# A minibinder for a MoaD/ThiS family protein

The target, a MoaD/ThiS family protein from the Terrabacteria group: MTSIELRLPSMLASAAGGSTRIRVTGETARQALDDAFARHPLLRTHLLDEEGHVREHVHLFLNEDDIRERLAAELHEGDQLVVLQQMSGGRS

The starting binder, 93 residues long: PSIDEIFAKVNAAKLSPSESVNVYMILHDGYQEVKDDDKLFKEFLKRAIPVAKEKIDKLEKEGDKPVLLELHKGNLKVFEDDLKELEEEEANQ

Backbone model:
Amino acid sequence: MTSIELRLPSMLASAAGGSTRIRVTGETARQALDDAFARHPLLRTHLLDEEGHVREHVHLFLNEDDIRERLAAELHEGDQLVVLQQMSGGRS
Amino acid sequence: PSIDEIFAKVNAAKLSPSESVNVYMILHDGYQEVKDDDKLFKEFLKRAIPVAKEKIDKLEKEGDKPVLLELHKGNLKVFEDDLKELEEEEANQ
């Protein structure tokens, strides 16, 4: 079990109890995300579709590696998981 | 939020092995924080554009992170379009 930081864009903070940085635990990225979802169920809805796949506008990075298709990726000490969203232009 | 604070975070991210991911998040969040104040927004955009261009150049030379490259390109397009719009609005006042 490895404990790492999950970082969220500010727009998702309300789905995570008001925090953009939460500690998560797991041997894989999937397990660490499931740890976050157990504490913040609304976050799961924002990141995954009903079939459990990462939503198209959501991007998951383990450090700088895109892991949309590699949620089984093993975690190591010092890693971070980062959620990014595609920029939406316009002022509204 | 202060524009100087946003770009201090960008400078601090240069020490991180995840610099390009961290810079993307900082610029994305900064945009959302300042876009409704035209004076702050213009200053943000002028400083964010060269930062985004630098990350795009770096990621293009490395060639191994296409999703992150496309995210930064998306930022740059939005920043450049919005700056052009702001400058046109000011010229018409």
């Amino acid at each position: 079990m490895t404990s790492i930081e999950l970082r969220l864009p500010s727009m998702l903070a309300s789905a995570a109890g008001g925090s953009t940085r939460i500690r998560v635990t797991g041997e894989t990225a999937r397990q660490a995300l499931d740890d976050a979802f157990a504490r913040h169920p609304l976050l799961r809805t924002h990141l995954l579709d009903e079939e459990g796949h990462v939503r198209e506008h959501v991007h998951l990075f383990l450090n700088e590696d895109d892991i949309r298709e590699r949620l089984a990726a093993e975690l190591h000490e010092g890693d971070q998981l980062v959620v990014l969203q595609q920029m939406s232009g316009g002022r509204s | 939020p202060s524009i100087d604070e946003i770009f201090a975070k960008v400078n601090a991210a240069k020490l991180s092995p995840s610099e390009s991911v961290n810079v993307y998040m900082i610029l994305h969040d900064g945009y959302q924080e300042v876009k409704d104040d035209d004076k702050l927004f213009k200053e943000f955009l002028k400083r964010a554009i060269p930062v985004a261009k630098e990350k795009i150049d770096k990621l293009e030379k490395e060639g191994d992170k296409p999703v992150l490259l496309e995210l930064h390109k998306g930022n740059l397009k939005v920043f450049e379009d919005d700056l052009k719009e702001l400058e046109e609005e000011e010229a018409n006042q």

The site centres on target strands carrying R7, H59, F61, V82, L84 and Q85. Around them lie the target's P9–M11 segment, its N63–D66 loop and its tail, which includes M87. The binder meets this surface mainly with helices 2 and 4.

All structures and effects here come from a structural model, so they are plausible predictions that have not been tested experimentally. Each variant is made from, and compared with, the template, meaning the best design so far. Residues belong to the binder unless marked as the target's.

## Helix 2 and the interface rim

V21N replaces a valine that lies against target F61, E64, V82 and L84. By the model, this variant is less likely to bind. The asparagine keeps target V82 and hydrogen-bonds to the backbone of target N63, which probably does not repay the lost nonpolar packing.

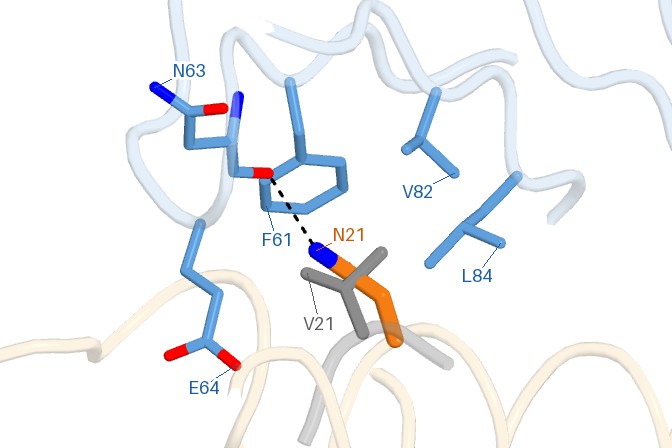
V21N beside target F61, N63, E64, V82 and L84, with the old side chain gray, the new one orange and target residues blue. Each close-up shows one of several predicted models, with close polar atoms joined by dashes; the text counts only contacts that most of the models share.

Q32M/K65E changes a glutamine touching target M11 and a loop lysine salt-bridged to target E64. The model finds binding less likely. M32 still meets target M11, while E65 loses the bridge and sits near target D65. Repulsion is a reasonable explanation, though the two mutations are not separated.

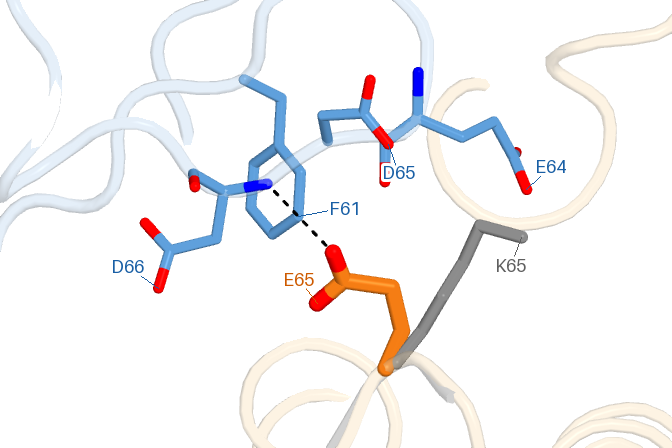
K65E beside target E64, D65 and D66.

H28F alters a helix 2 histidine that rests on target M87. The variant is more likely to bind, by the model, and becomes the template. Phenylalanine reaches target P9, M11 and Q85 as well as M87, so the larger, nonpolar ring seems to fill this mostly hydrophobic patch better.

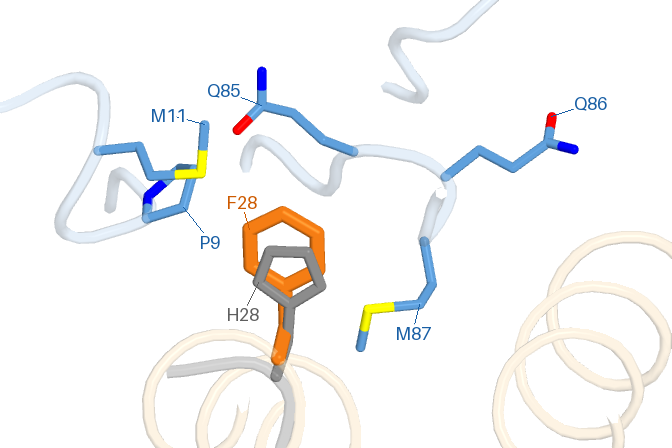
H28F among target P9, M11, Q85 and M87.

F28Q puts a glutamine between those same target residues. Predicted binding becomes far less likely. Q28 hydrogen-bonds to the backbone of target Q85 but loses target P9 and M11, and M25, D29 and Q32 also lose packing on that segment. One polar bond apparently cannot replace the ring.

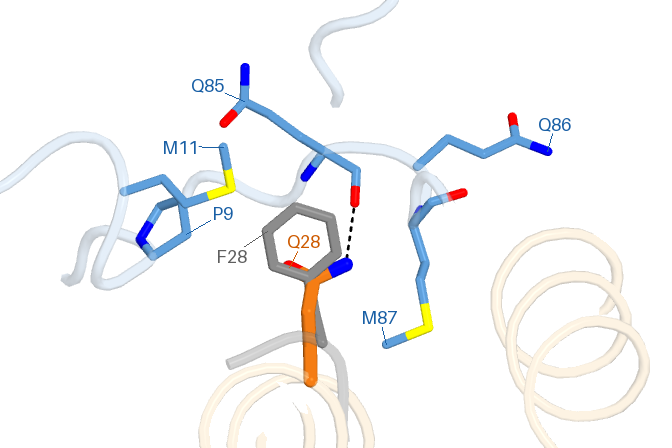
F28Q among target P9, M11, Q85 and M87.

## The loops and the contact helices

S18M lengthens a loop serine that only grazes target N63 and E64. The model rates the variant more likely to bind, and M18 joins F28 in the template. Methionine settles against both residues and target Q80, probably because it spans a gap that serine cannot.

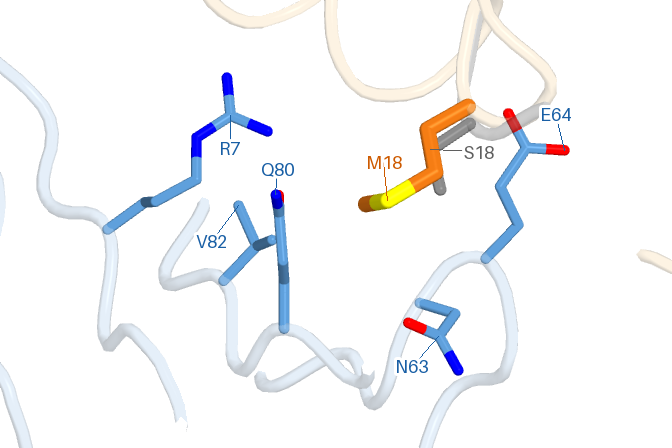
S18M near target N63, E64 and Q80.

L27F/E85N changes a leucine at the fringe of target M87 and a helix 4 glutamate against target R91. The modelled chance of binding is about the same, and the template stays. F27 remains marginal and N85 makes no lasting contact, suggesting that neither position contributes much.

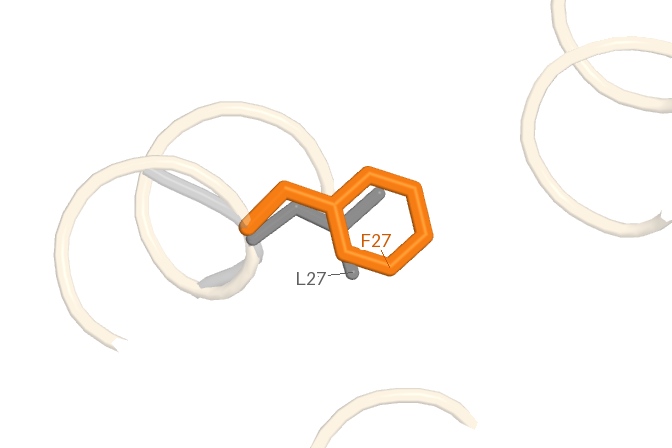
L27F, with no target residue close enough to draw.

V67T/D82K changes two helix 4 residues: a valine against target H59, F61 and D66, and an aspartate against target R91. This pair is far less likely to bind, according to the model. T67 keeps its neighbours and hydrogen-bonds to target D66, but K82 loses contact. The binder shifts, drawing M18 away from target N63 and Q80. Either mutation could be responsible.

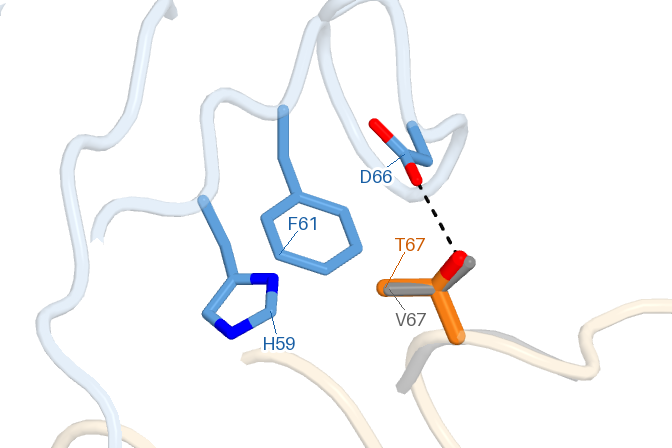
V67T against target H59, F61 and D66.

M18F/K65Y places aromatic rings in two loops, where methionine touches target N63, E64 and Q80 and lysine touches target E64. Binding is predicted to be less likely. Both rings keep those partners, so the contacts do not explain the decline.

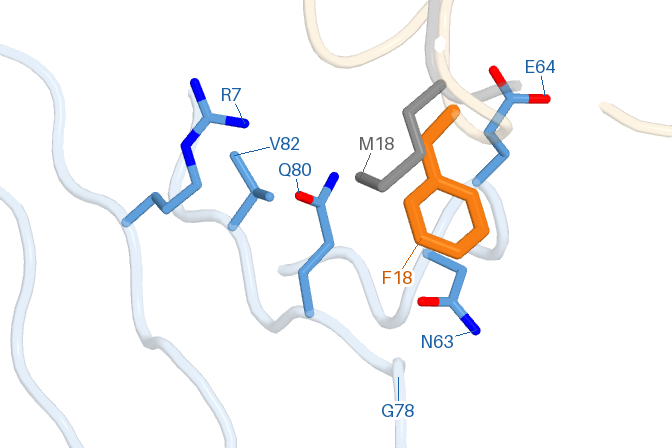
M18F near target N63, E64 and Q80.

V67A trims the valine that sits on target H59, F61 and D66. In the model, binding is far less likely. Alanine loses target H59, the binder shifts, and E19 gives up its backbone hydrogen bond to target E64. Valine's nonpolar bulk probably holds the binder in place, which would also fit the earlier result with polar threonine.

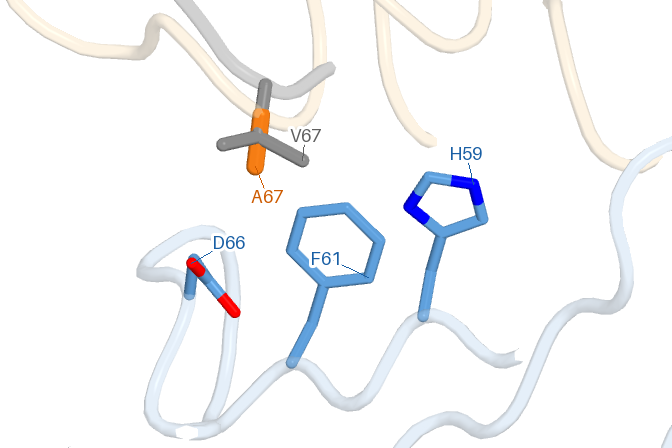
V67A against target H59, F61 and D66.

## From the target's acidic loop across its strands

S20F/N75L replaces a serine whose backbone hydrogen-bonds to target E64 and an asparagine against target M87. By the model, the pair is more likely to bind, and both mutations enter the template. F20 keeps the backbone bond and adds packing on target E64, while L75 offers target M87 a nonpolar neighbour. Either could supply the gain.

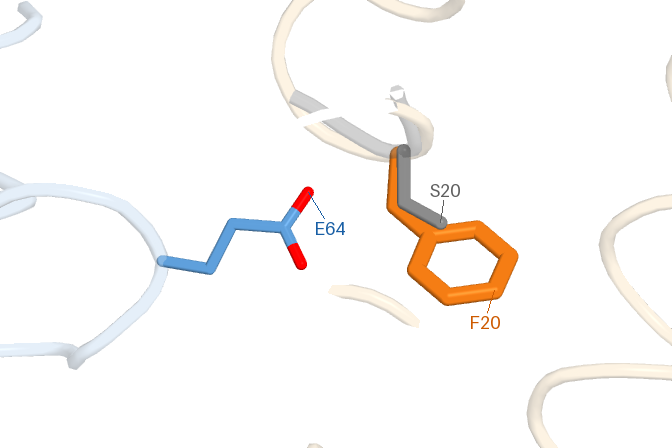
S20F beside target E64.

Q32M/L71H changes the glutamine on target M11 and a leucine nestled among target H59, F61, L84 and Q86. The model judges this variant far less likely to bind. M32 leaves target M11, and H71 retains only target H59, with a hydrogen bond. Lost hydrophobic packing at 71 is the likely cost, but Q32M may contribute.

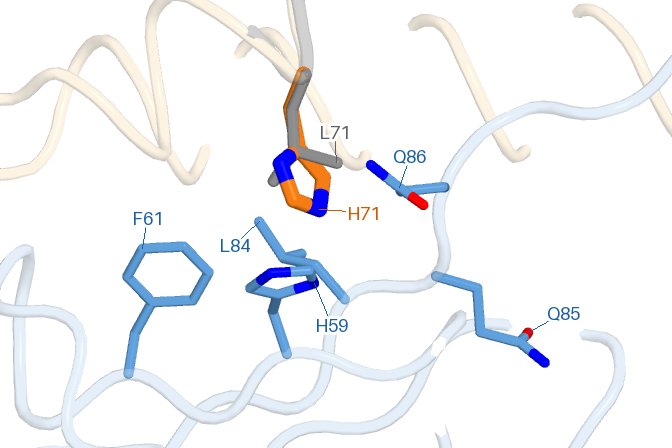
L71H among target H59, F61, L84 and Q86.

## The target's tail and the edges of the site

F41L alters a helix 3 phenylalanine with no stable target contact in this template. Predicted binding is about as likely as before, and the mutation is not kept. Leucine touches target R91, as L86 and E89 now do, so contacts this far along the tail seem to be worth little.

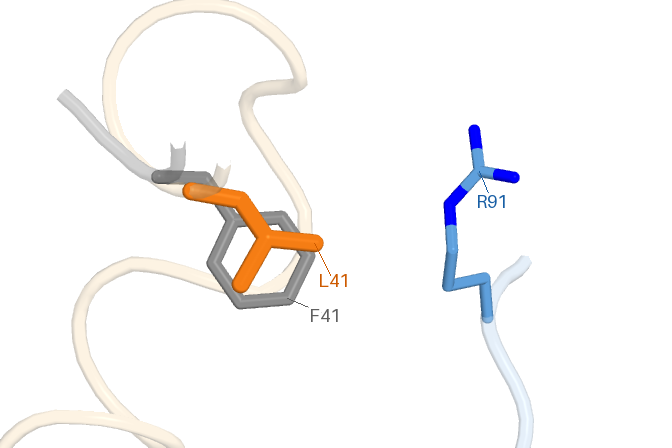
F41L near target R91.

D29Q replaces an aspartate that hydrogen-bonds to both the backbone and side chain of target S10. The variant is less likely to bind, by the model. Glutamine only brushes that serine, and neighbouring residues lose packing on target L8, P9 and M11. The short carboxylate probably pins this segment against helix 2.

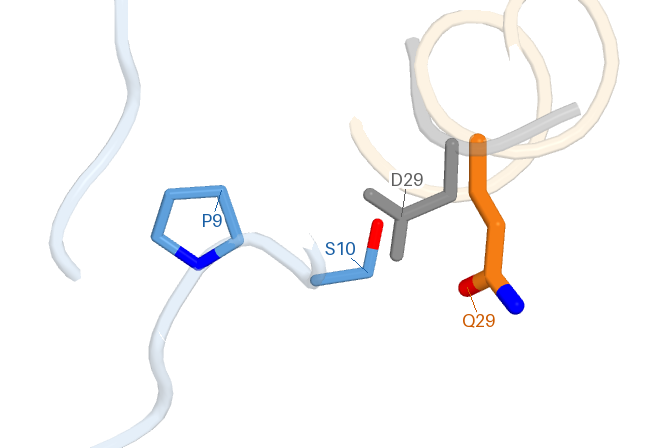
D29Q beside target P9 and S10.

F41L/V78S combines the same helix 3 mutation with one at a valine touching target M87 and G89. The model sees essentially no change in the likelihood of binding, so the template stands. L41 again meets target R91, and S78 keeps only target M87. Since F41L alone is neutral, the contact with target G89 appears dispensable.

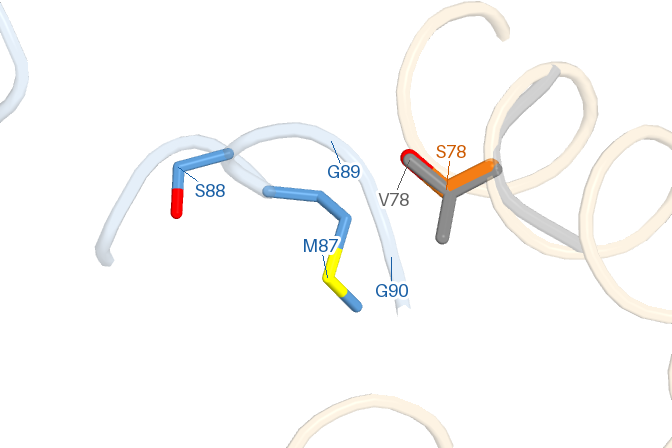
V78S beside target M87, S88, G89 and G90.

Y31Q removes a tyrosine that lies on target M87 and hydrogen-bonds to the backbone of target G90. Binding is far less likely in the prediction. Glutamine holds neither contact, and the binder shifts, disturbing even M18 and E19. The tyrosine probably anchors this end of helix 2 to the tail.

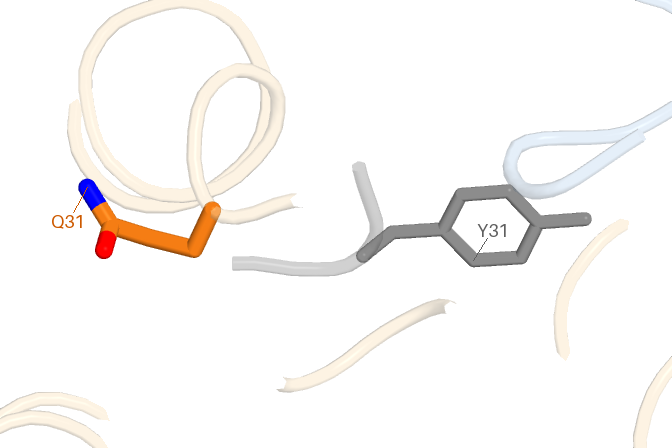
Y31Q, with the old binder laid onto the new pose and no target residue close enough to draw.

P17S changes a loop proline that only skims target E64. The model finds binding about equally likely, and the proline stays. Serine is just as peripheral, which probably explains the indifference.

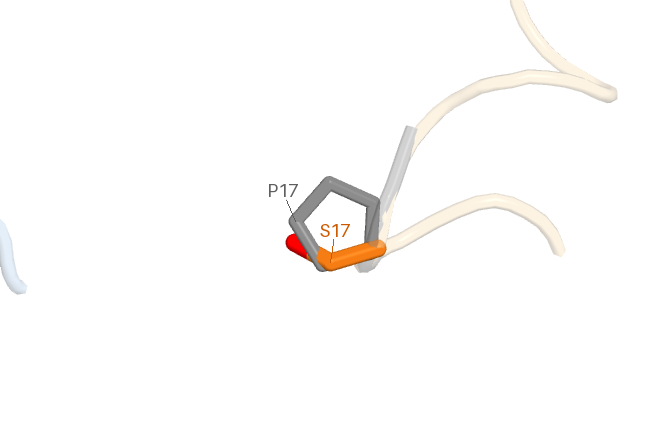
P17S, with no target residue close enough to draw.

L75K puts a charge where leucine meets target M87. The predicted likelihood of binding hardly moves, and the template keeps leucine. Lysine also lies against that methionine, presumably using the hydrocarbon part of its side chain.

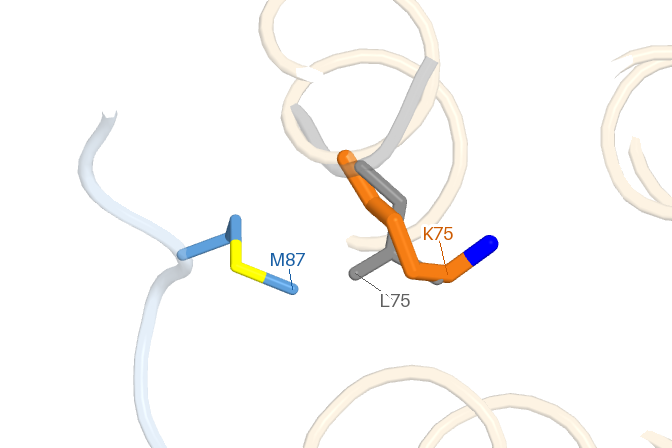
L75K beside target M87.

F20E/L75N replaces the phenylalanine on target E64 and restores asparagine where leucine touches target M87. By the model, this variant is far less likely to bind. N75 keeps its contact, but E20 has no steady partner, and the shifted binder loses M18's contacts with target N63, E64 and Q80. Earlier templates accommodate N75, so repulsion between E20 and target E64 is the likelier cause, although it is not isolated.

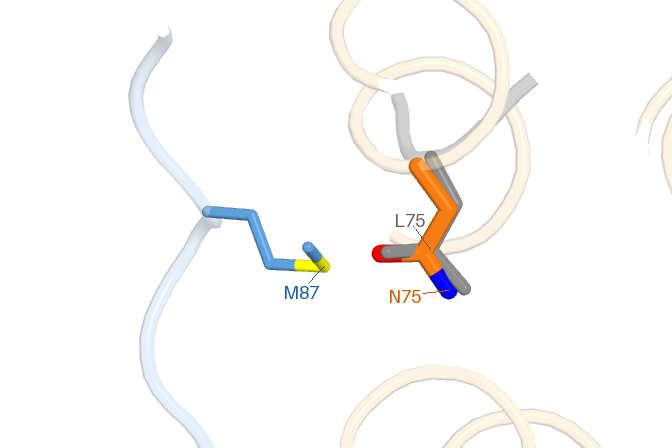
L75N beside target M87.

## The whole interface

The best design carries S18M/S20F/H28F/N75L. The model is confident in its interface and finds it far more likely to bind than the starting binder.

Its sequence: PSIDEIFAKVNAAKLSPMEFVNVYMILFDGYQEVKDDDKLFKEFLKRAIPVAKEKIDKLEKEGDKPVLLELHKGLLKVFEDDLKELEEEEANQ

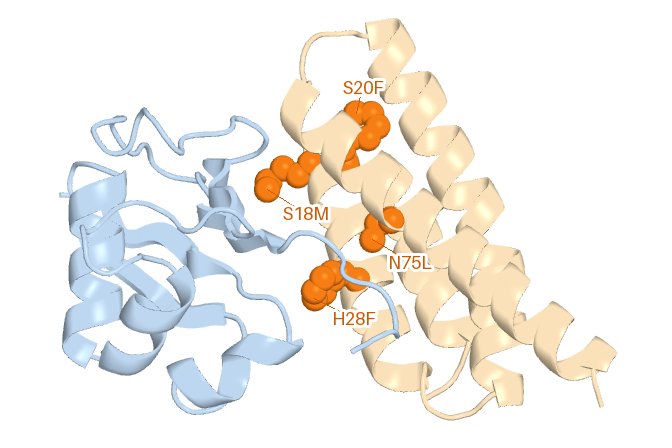
The final complex, with the target pale blue, the binder pale orange and side chains that differ from the start as orange spheres.

On helix 2, the predictions favor phenylalanine at 28 between target P9, M11 and M87, aspartate at 29 for target S10, and tyrosine at 31 for target M87 and G90. Over the target's strands they favor nonpolar side chains: valines at 21 and 67 and, less certainly, leucine at 71. Near the target's acidic loop they prefer methionine at 18. Phenylalanine at 20 and leucine at 75 are favored as a pair, though lysine serves about as well at 75.

The predictions argue against trading hydrophobic packing for a lone hydrogen bond, against shrinking V67 and, probably, against placing acidic side chains near target E64 and D65. Positions 17, 27, 41, 78 and 85 tolerate the substitutions tried, and extra contacts with target R91 bring no predicted gain.